Engineer: The target is a type IV secretion system protein from an unclassified Bartonella: MRNWLIGARTVYVDMRAEQDLINQTYSMTLPQSPAYRMLVEYHQQNDPYSRSANETVEVQVNAVIAISDDTWQIEWTETTRARTGAVNETKLWQATATVILATPKTEQQMMSNPIGLFVKQFAWTPRL

The starting minibinder is: SEEEKRRQLEEYQRVFRKLKKRLAEQLRELNKQRREIEREIRRAEDSGDDEGLEEAKEKLRRVRLRMLIATANSESKMEQVLAQMDVLRRQ

Predicted complex (target, then binder):
Amino acid sequence: MRNWLIGARTVYVDMRAEQDLINQTYSMTLPQSPAYRMLVEYHQQNDPYSRSANETVEVQVNAVIAISDDTWQIEWTETTRARTGAVNETKLWQATATVILATPKTEQQMMSNPIGLFVKQFAWTPRL
Amino acid sequence: SEEEKRRQLEEYQRVFRKLKKRLAEQLRELNKQRREIEREIRRAEDSGDDEGLEEAKEKLRRVRLRMLIATANSESKMEQVLAQMDVLRRQ
């Protein structure tokens, strides 16, 4: 769950590093699921490659909590920096994610997600 | 079946070796970039090029970060592969 979130929310200026993080998150997101659709829409509206022209976002995961057998709560801090390195914002976030285990079927899936842990639904929000 | 289990174990063993090889290739390429950028930094310092120096320092930070991420991600996946192999052996 930690790596899924880090890949979804991190914004780096290095395009290859950013692509690797994004690919990691999508490899852990269940195809044809609400989570997959929401994540695609999020990245279309918040394109990390466009954002990296003006800012970076560093993610520090503070807690990963099993709420039930298939549901996790994740708490993290985002630090947004200008290209100069100055901190523009520090914000606390939380998410709830529902997961499923499915046996990886391809070599690519075995390499990227050997356990076969997939997020099928999630919601995230700033903490008040 | 025992034969299907044996095939899956062999597949995960191949995946483990490929992850290790992929990391070594990634680190080799990133180390080449790091050395070139370090030379770029020295040239900018010697010539007093403040803009070039700042750009090269940013490139160096990005390359070092990519090396750390690539290593951590590959090690995490290799550990997961070993864990799956242990699960299969217990069946």
């Amino acid at each position: 769950m930690r790596n899924w979130l880090i890949g979804a929310r991190t914004v780096y200026v290095d395009m290859r590093a950013e692509q690797d993080l994004i690919n990691q998150t999508y490899s852990m997101t269940l195809p044809q699921s609400p989570a997959y659709r929401m994540l695609v829409e999020y990245h279309q509206q918040n394109d990390p490659y466009s954002r990296s022209a003006n800012e970076t976002v560093e993610v520090q995961v503070n807690a990963v909590i099993a709420i039930s057998d298939d549901t996790w709560q994740i708490e993290w801090t985002e630090t947004t920096r200008a290209r100069t390195g100055a901190v523009n914002e520090t914000k606390l976030w939380q998410a709830t994610a529902t997961v499923i285990l499915a046996t990886p079927k391809t070599e690519q899936q075995m390499m990227s997600n050997p356990i076969g842990l997939f997020v099928k639904q999630f919601a995230w929000t700033p903490r008040l | 079946s025992e034969e299907e289990k044996r095939r899956q174990l062999e597949e995960y063993q191949r995946v483990f070796r490929k992850l290790k090889k992929r990391l070594a290739e990634q680190l080799r390429e990133l180390n080449k970039q790091r050395r070139e950028i370090e030379r770029e930094i020295r040239r900018a310092e010697d010539s007093g090029d403040d803009e070039g120096l700042e750009e090269a320092k940013e490139k160096l930070r990005r390359v070092r970060l990519r090396m750390l991420i690539a290593t951590a991600n590959s090690e995490s996946k290799m550990e997961q592969v070993l864990a799956q192999m242990d699960v299969l052996r217990r069946q």

Analyst: All structures and binding outcomes here are computed predictions, not measurements.

Engineer: The first trial is p.Val15Tyr/p.Arg66Met/p.Ile69Met, spanning both binder helices. Going by the predictions, would I regret ordering it?

Analyst: The starting design has no reliable placement on the target, so the old residues' contacts are unknown. You probably would; predicted binding gets worse. The variant cannot be placed either, which leaves the decline unexplained. The starting design remains the template, meaning the best design so far.

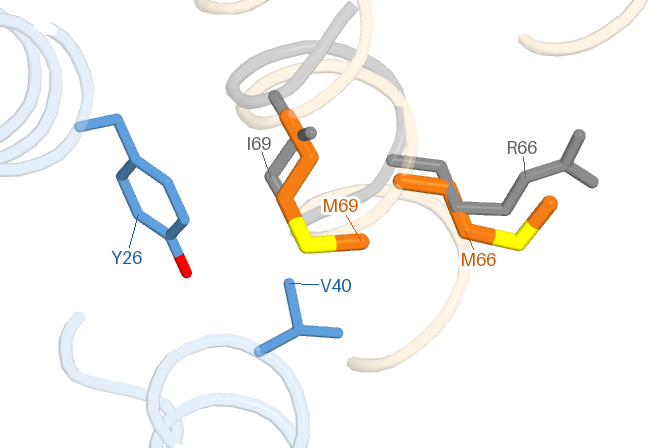
Mutations p.Arg66Met/p.Ile69Met near target Tyr26 and Val40, with the old binder overlaid on the new pose, old side chains gray, new ones orange and target residues blue. Throughout, dashed lines are the polar contacts of just the one model drawn; the description keeps to bonds found in a majority of the models.

Engineer: Is p.Gln84Glu, in helix 2, predicted to strengthen binding?

Analyst: Gln84 has no contacts we can trust. No, the mutation is expected to weaken binding. The binder still finds no settled position, so I cannot tie this to the added negative charge.

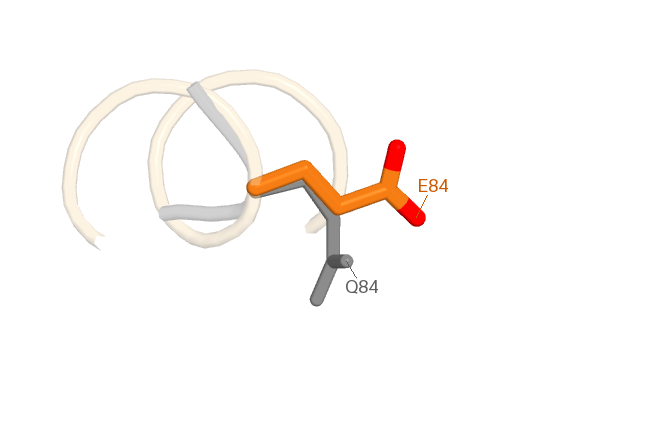
Mutation p.Gln84Glu, with the old binder overlaid on the new pose and no target residue close enough to draw.

Engineer: What does p.Gln8Arg/p.Glu58Asp/p.Gln84Met do to predicted affinity?

Analyst: Gln8 is in helix 1 and the others in helix 2, all without known partners. Predicted affinity rises, and this becomes the template. The binder now has a defined position: Met84 rests against target Ile115, Arg8 grazes target Thr103, and Asp58 makes no lasting contact. Methionine may suit the nonpolar isoleucine better than glutamine or glutamate, but no mutation can be credited alone.

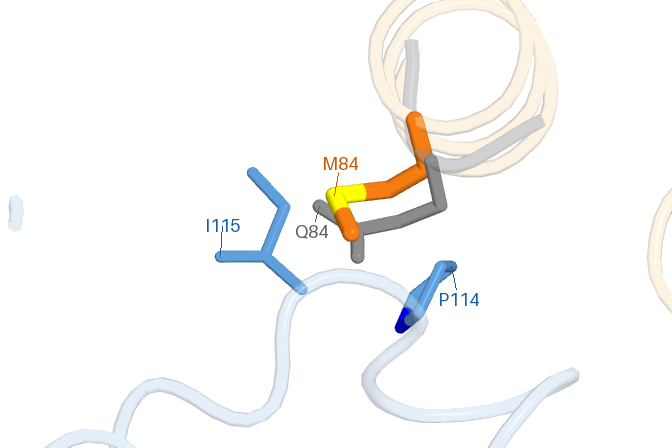
Mutation p.Gln84Met with target Pro114 and Ile115.

Engineer: Binder Lys18, in helix 1, lies against target Glu107 and Met111, forming a salt bridge with the glutamate. Predict which way p.Lys18Tyr shifts affinity.

Analyst: Downward; modelled affinity drops. The complex is no longer well defined, perhaps because neutral tyrosine cannot replace the charge pair.

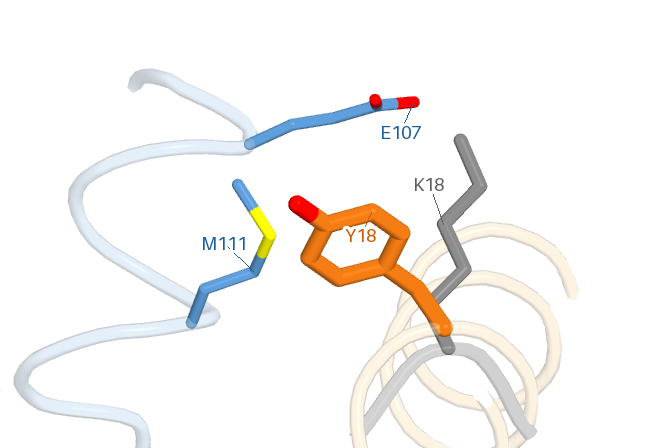
Mutation p.Lys18Tyr with target Glu107 and Met111.

Engineer: Categorise the prediction for p.Lys18Arg, which replaces that same bridging lysine: affinity-enhancing, affinity-reducing or affinity-neutral.

Analyst: Affinity-neutral, as modelled. Arginine keeps both contacts and the salt bridge, suggesting that either positive side chain serves. Binder Arg66 also loses its close approach to the like-charged target Arg16, without evident benefit. The template keeps lysine.

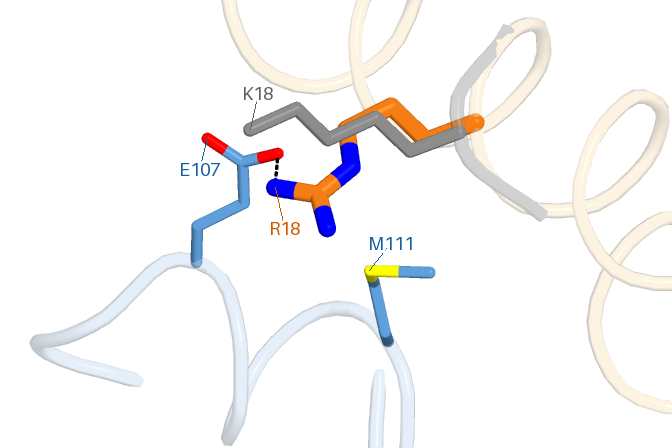
Mutation p.Lys18Arg with target Glu107 and Met111.

Engineer: Binder Leu65, in helix 2, touches target Tyr12 and Ala17. Is p.Leu65Met a predicted gain-of-affinity mutation?

Analyst: No, computed affinity is about the same, so leucine stays. Methionine keeps target Tyr12 but loses Ala17, a contact that apparently matters little here.

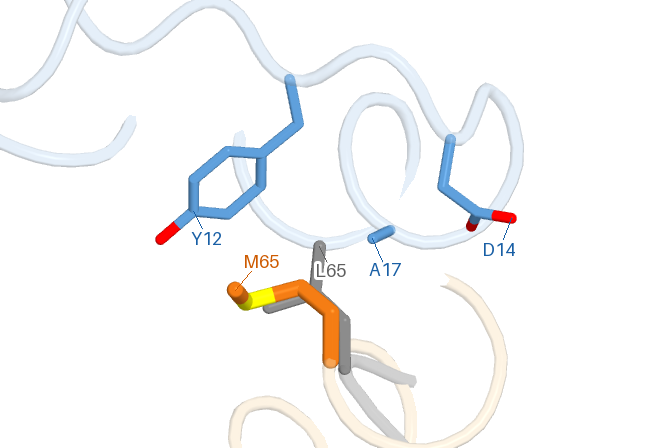
Mutation p.Leu65Met with target Tyr12, Asp14 and Ala17.

Engineer: Binder Gln33, in helix 1, has no consistent contact with the target. Is p.Gln33Tyr something I'd regret ordering?

Analyst: Not really; predicted binding is essentially unchanged, and the template stands. Tyrosine finds no regular partner either, which probably explains the tolerance. Elsewhere, binder Arg62 gains contact with target Val13, while binder Leu65 and Ile69 lose target Ala17.

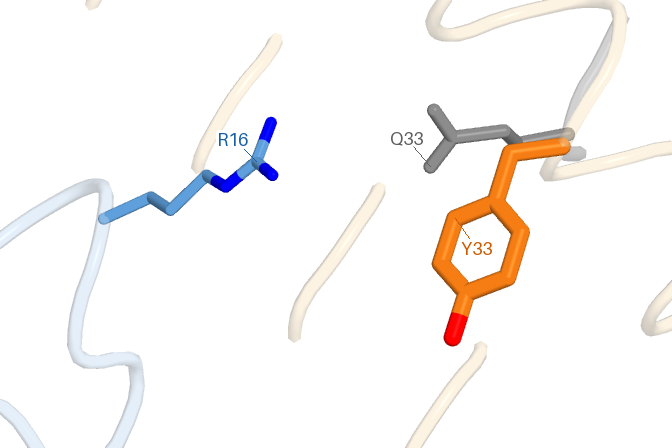
Mutation p.Gln33Tyr with target Arg16.

Engineer: Binder Leu19, in helix 1, sits against target Met111. Is p.Leu19Ala expected to strengthen binding?

Analyst: No, it is predicted to weaken binding greatly. The binder loses its reliable placement. Alanine's single methyl group is probably too short to preserve the hydrophobic contact with the methionine.

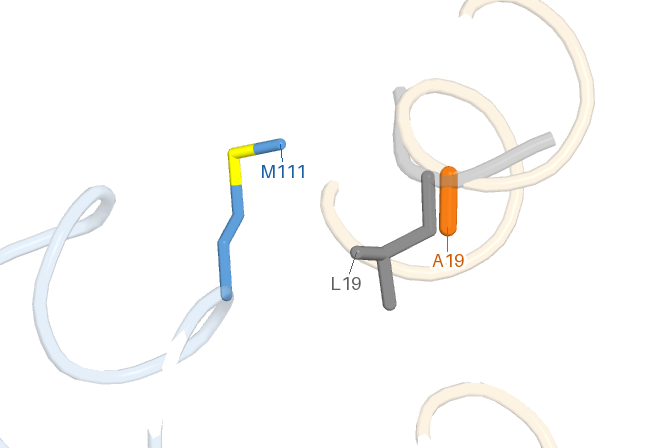
Mutation p.Leu19Ala with target Met111, the variant overlaid on the template's pose.

Engineer: Back to binder Lys18, the partner of target Glu107 and Met111. What does p.Lys18Asp do to modelled affinity?

Analyst: It lowers it sharply in the prediction, leaving no dependable arrangement of the complex. Aspartate would put a negative charge beside target Glu107. That fits the series: positive arginine is tolerated, neutral tyrosine hurts, and reversing the charge hurts more.

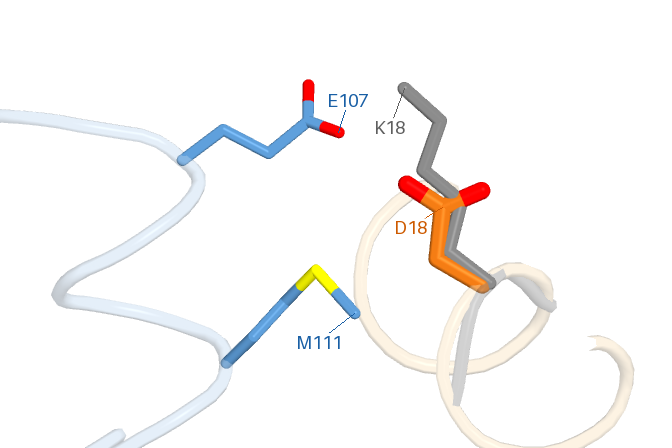
Mutation p.Lys18Asp with target Glu107 and Met111, the variant overlaid on the template's pose.

Engineer: Binder Glu11, in helix 1, touches target Met110. Predict the direction in which p.Glu11Met shifts affinity.

Analyst: Upward; predicted affinity rises by a large margin, and this becomes the template. Met11 lies across target Thr106, Glu107 and Met110. Binder Arg14 and Val15 now also press against Glu107, though binder Lys18 loses its packing there. Methionine probably helps both by adding nonpolar surface and by removing a negative charge near the target's glutamate.

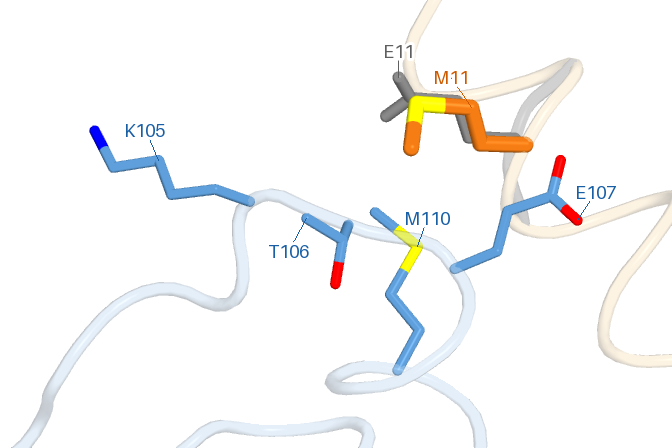
Mutation p.Glu11Met with target Lys105, Thr106, Glu107 and Met110.

Engineer: Binder Leu65 still contacts target Tyr12 and Ala17. Does p.Leu65Phe bring a predicted gain of affinity?

Analyst: No, modelled affinity holds roughly steady, and leucine stays. Phenylalanine touches the same two residues, while binder Ile69 loses target Tyr12. With methionine also tolerated, this site seems to accept various large hydrophobic side chains.

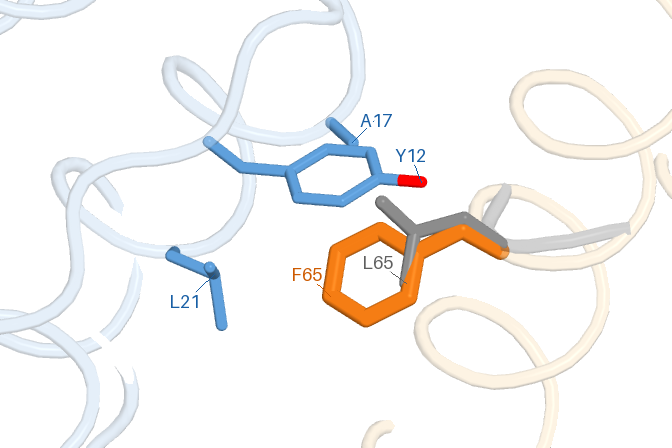
Mutation p.Leu65Phe with target Tyr12, Ala17 and Leu21.

Engineer: Categorise the prediction for p.Val15Arg/p.Arg62Lys/p.Asn73Tyr: enhancing, reducing or neutral for affinity.

Analyst: In helix 1, Val15 nestles against target Glu107, Met110 and Met111. In helix 2, Arg62 forms a salt bridge with target Asp14, and Asn73 brushes target Asp20 and Gln24. The trial is predicted to be strongly affinity-reducing, with no trustworthy placement. Crowding a long, charged arginine against two methionines is a plausible cause, but the three effects cannot be separated.

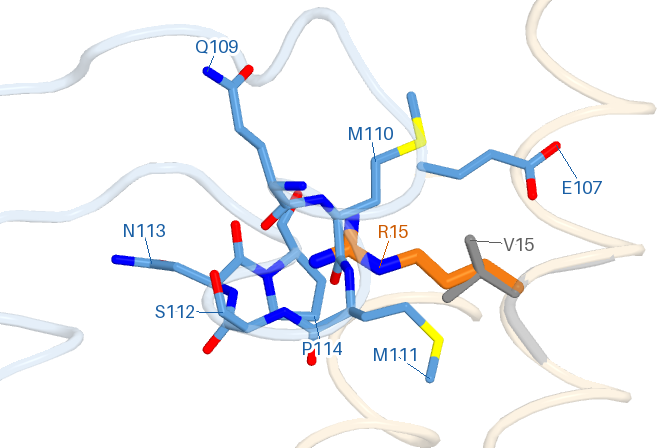
Mutation p.Val15Arg with target residues including Glu107, Met110 and Met111, the variant overlaid on the template's pose.

Engineer: Binder Lys77, in helix 2, lies along target Ser112 and Pro114. Would I regret ordering p.Lys77Gln?

Analyst: Probably; predicted binding gets much worse. Glutamine only skims target Met111, Ser112 and Pro114, and binder Arg66 loses its salt bridge to target Asp14. Lysine's reach, and perhaps its charge, may help seat this helix.

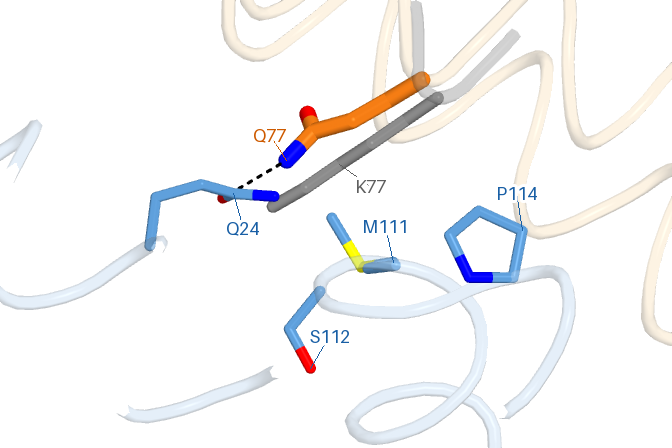
Mutation p.Lys77Gln with target Gln24, Met111, Ser112 and Pro114.

Engineer: The binder's own Tyr12, in helix 1, contacts target Met110 and Pro114 and hydrogen-bonds to that proline's backbone. Is p.Tyr12Asn predicted to strengthen binding?

Analyst: No, computed binding is far weaker. Asparagine hardly reaches target Met110. Binder Arg8 also loses a hydrogen bond to the backbone of target Pro104, and binder Arg14 its packing against target Glu107. Asparagine can donate hydrogen bonds, but it seems too short to replace either the ring or its hydroxyl.

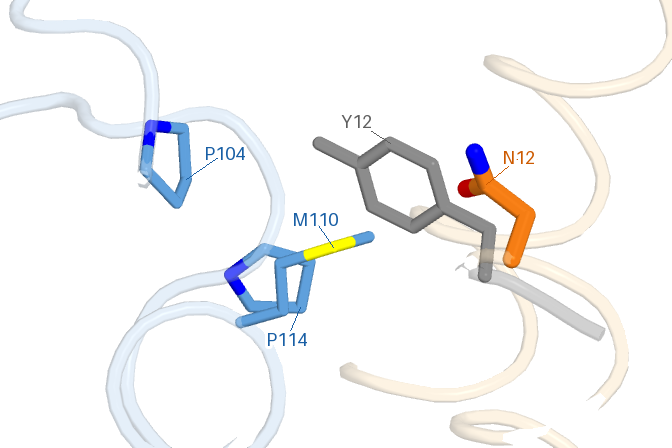
Mutation p.Tyr12Asn with target Pro104, Met110 and Pro114.

Engineer: Returning to binder Lys77, beside target Ser112 and Pro114, what does p.Lys77Asp do to expected affinity?

Analyst: Predicted affinity falls steeply, and the binder's position becomes uncertain. Aspartate, like glutamine, is shorter than lysine and lacks its positive charge, so either difference could be responsible.

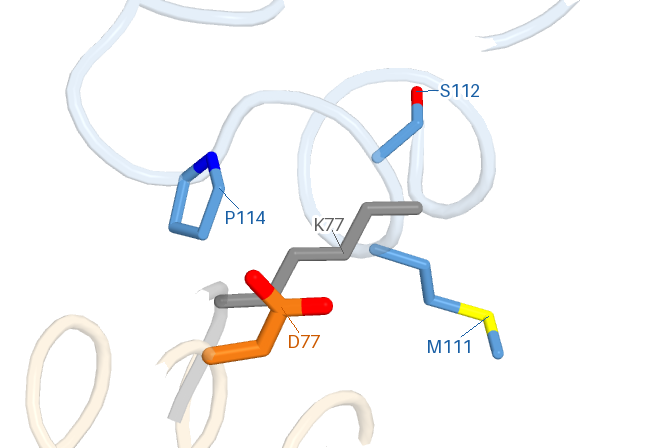
Mutation p.Lys77Asp with target Met111, Ser112 and Pro114.

Engineer: Binder Ile69, in helix 2, touches target Tyr12 and Leu21. Predict which way p.Ile69Val moves affinity.

Analyst: Upward; modelled affinity rises, and this becomes the template. Valine keeps both contacts and adds target Ala17. Being one carbon smaller, it may fit this hydrophobic patch more snugly.

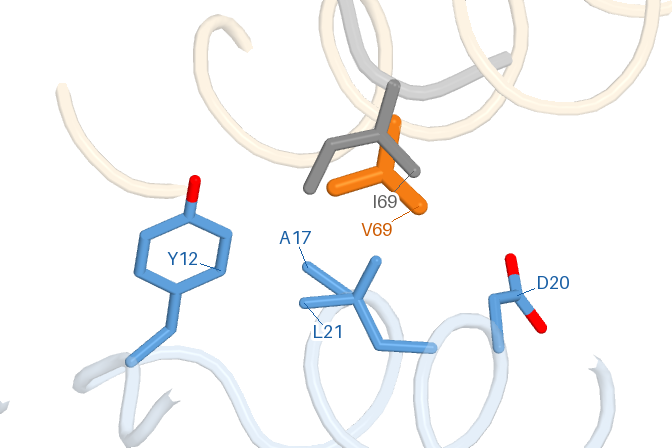
Mutation p.Ile69Val with target Tyr12, Ala17, Asp20 and Leu21.

Engineer: Binder Met11 spans target Thr106, Glu107 and Met110. Categorise the predicted effect of p.Met11His on affinity: enhancing, reducing or neutral.

Analyst: Strongly affinity-reducing, as predicted. Histidine retains only target Met110. Binder Arg8 loses its hydrogen bond to target Pro104, and binder Arg14 its packing and salt bridge with target Glu107. New packing of binder Lys18 against target Glu107, and binder Lys77 against target Ser112, does not compensate. A flexible nonpolar chain seems to fit here better than either histidine or glutamate.

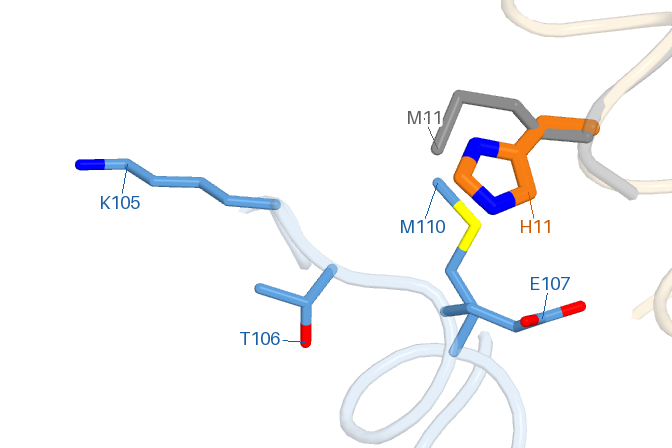
Mutation p.Met11His with target Lys105, Thr106, Glu107 and Met110.

Engineer: Which design comes out best overall?

Analyst: The one carrying p.Gln8Arg/p.Glu11Met/p.Glu58Asp/p.Ile69Val/p.Gln84Met. It is predicted to bind far better than the start, through a confidently modelled interface.

Its sequence is: SEEEKRRRLEMYQRVFRKLKKRLAEQLRELNKQRREIEREIRRAEDSGDDEGLEEAKDKLRRVRLRMLVATANSESKMEQVLAMMDVLRRQ

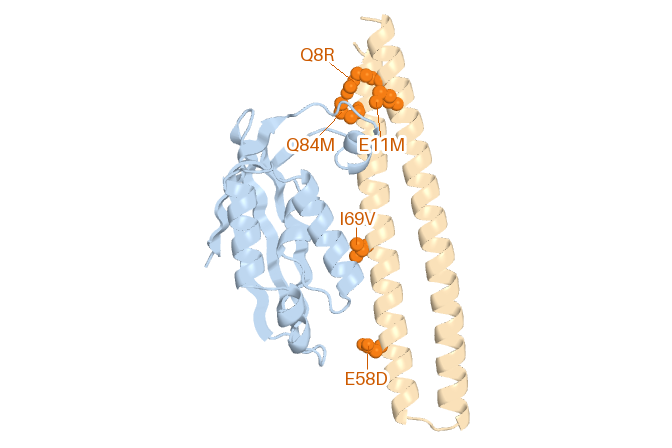
The whole final complex, with the target pale blue, the binder pale orange and side chains that differ from the start as orange spheres.

Engineer: What does this target want from a binder?

Analyst: The predictions favor a first helix that covers target Met110 and Met111 with hydrophobic side chains and offers positive charge to target Glu107. Binder Met11, Tyr12, Val15 and Leu19 supply the cover, while Arg14 and either lysine or arginine at position 18 supply the charge. Binder Arg8 and Tyr12 add hydrogen bonds to the target's backbone.

On helix 2, they favor the long, positive Lys77, which hydrogen-bonds to the backbone of target Met111, and a compact valine at position 69. Position 65 accepts leucine, methionine or phenylalanine. Binder Arg62 and Arg66 meet target Asp14, binder Ser76 hydrogen-bonds to target Asn3, and binder Gln80, Val81 and Met84 together cover target Pro114 and Ile115, though no trial isolates these contributions.

The predictions argue against acidic residues near target Glu107, histidine at binder position 11, much smaller side chains at 12 or 19, loss of the positive charge at 18, and shorter neutral or acidic residues at 77.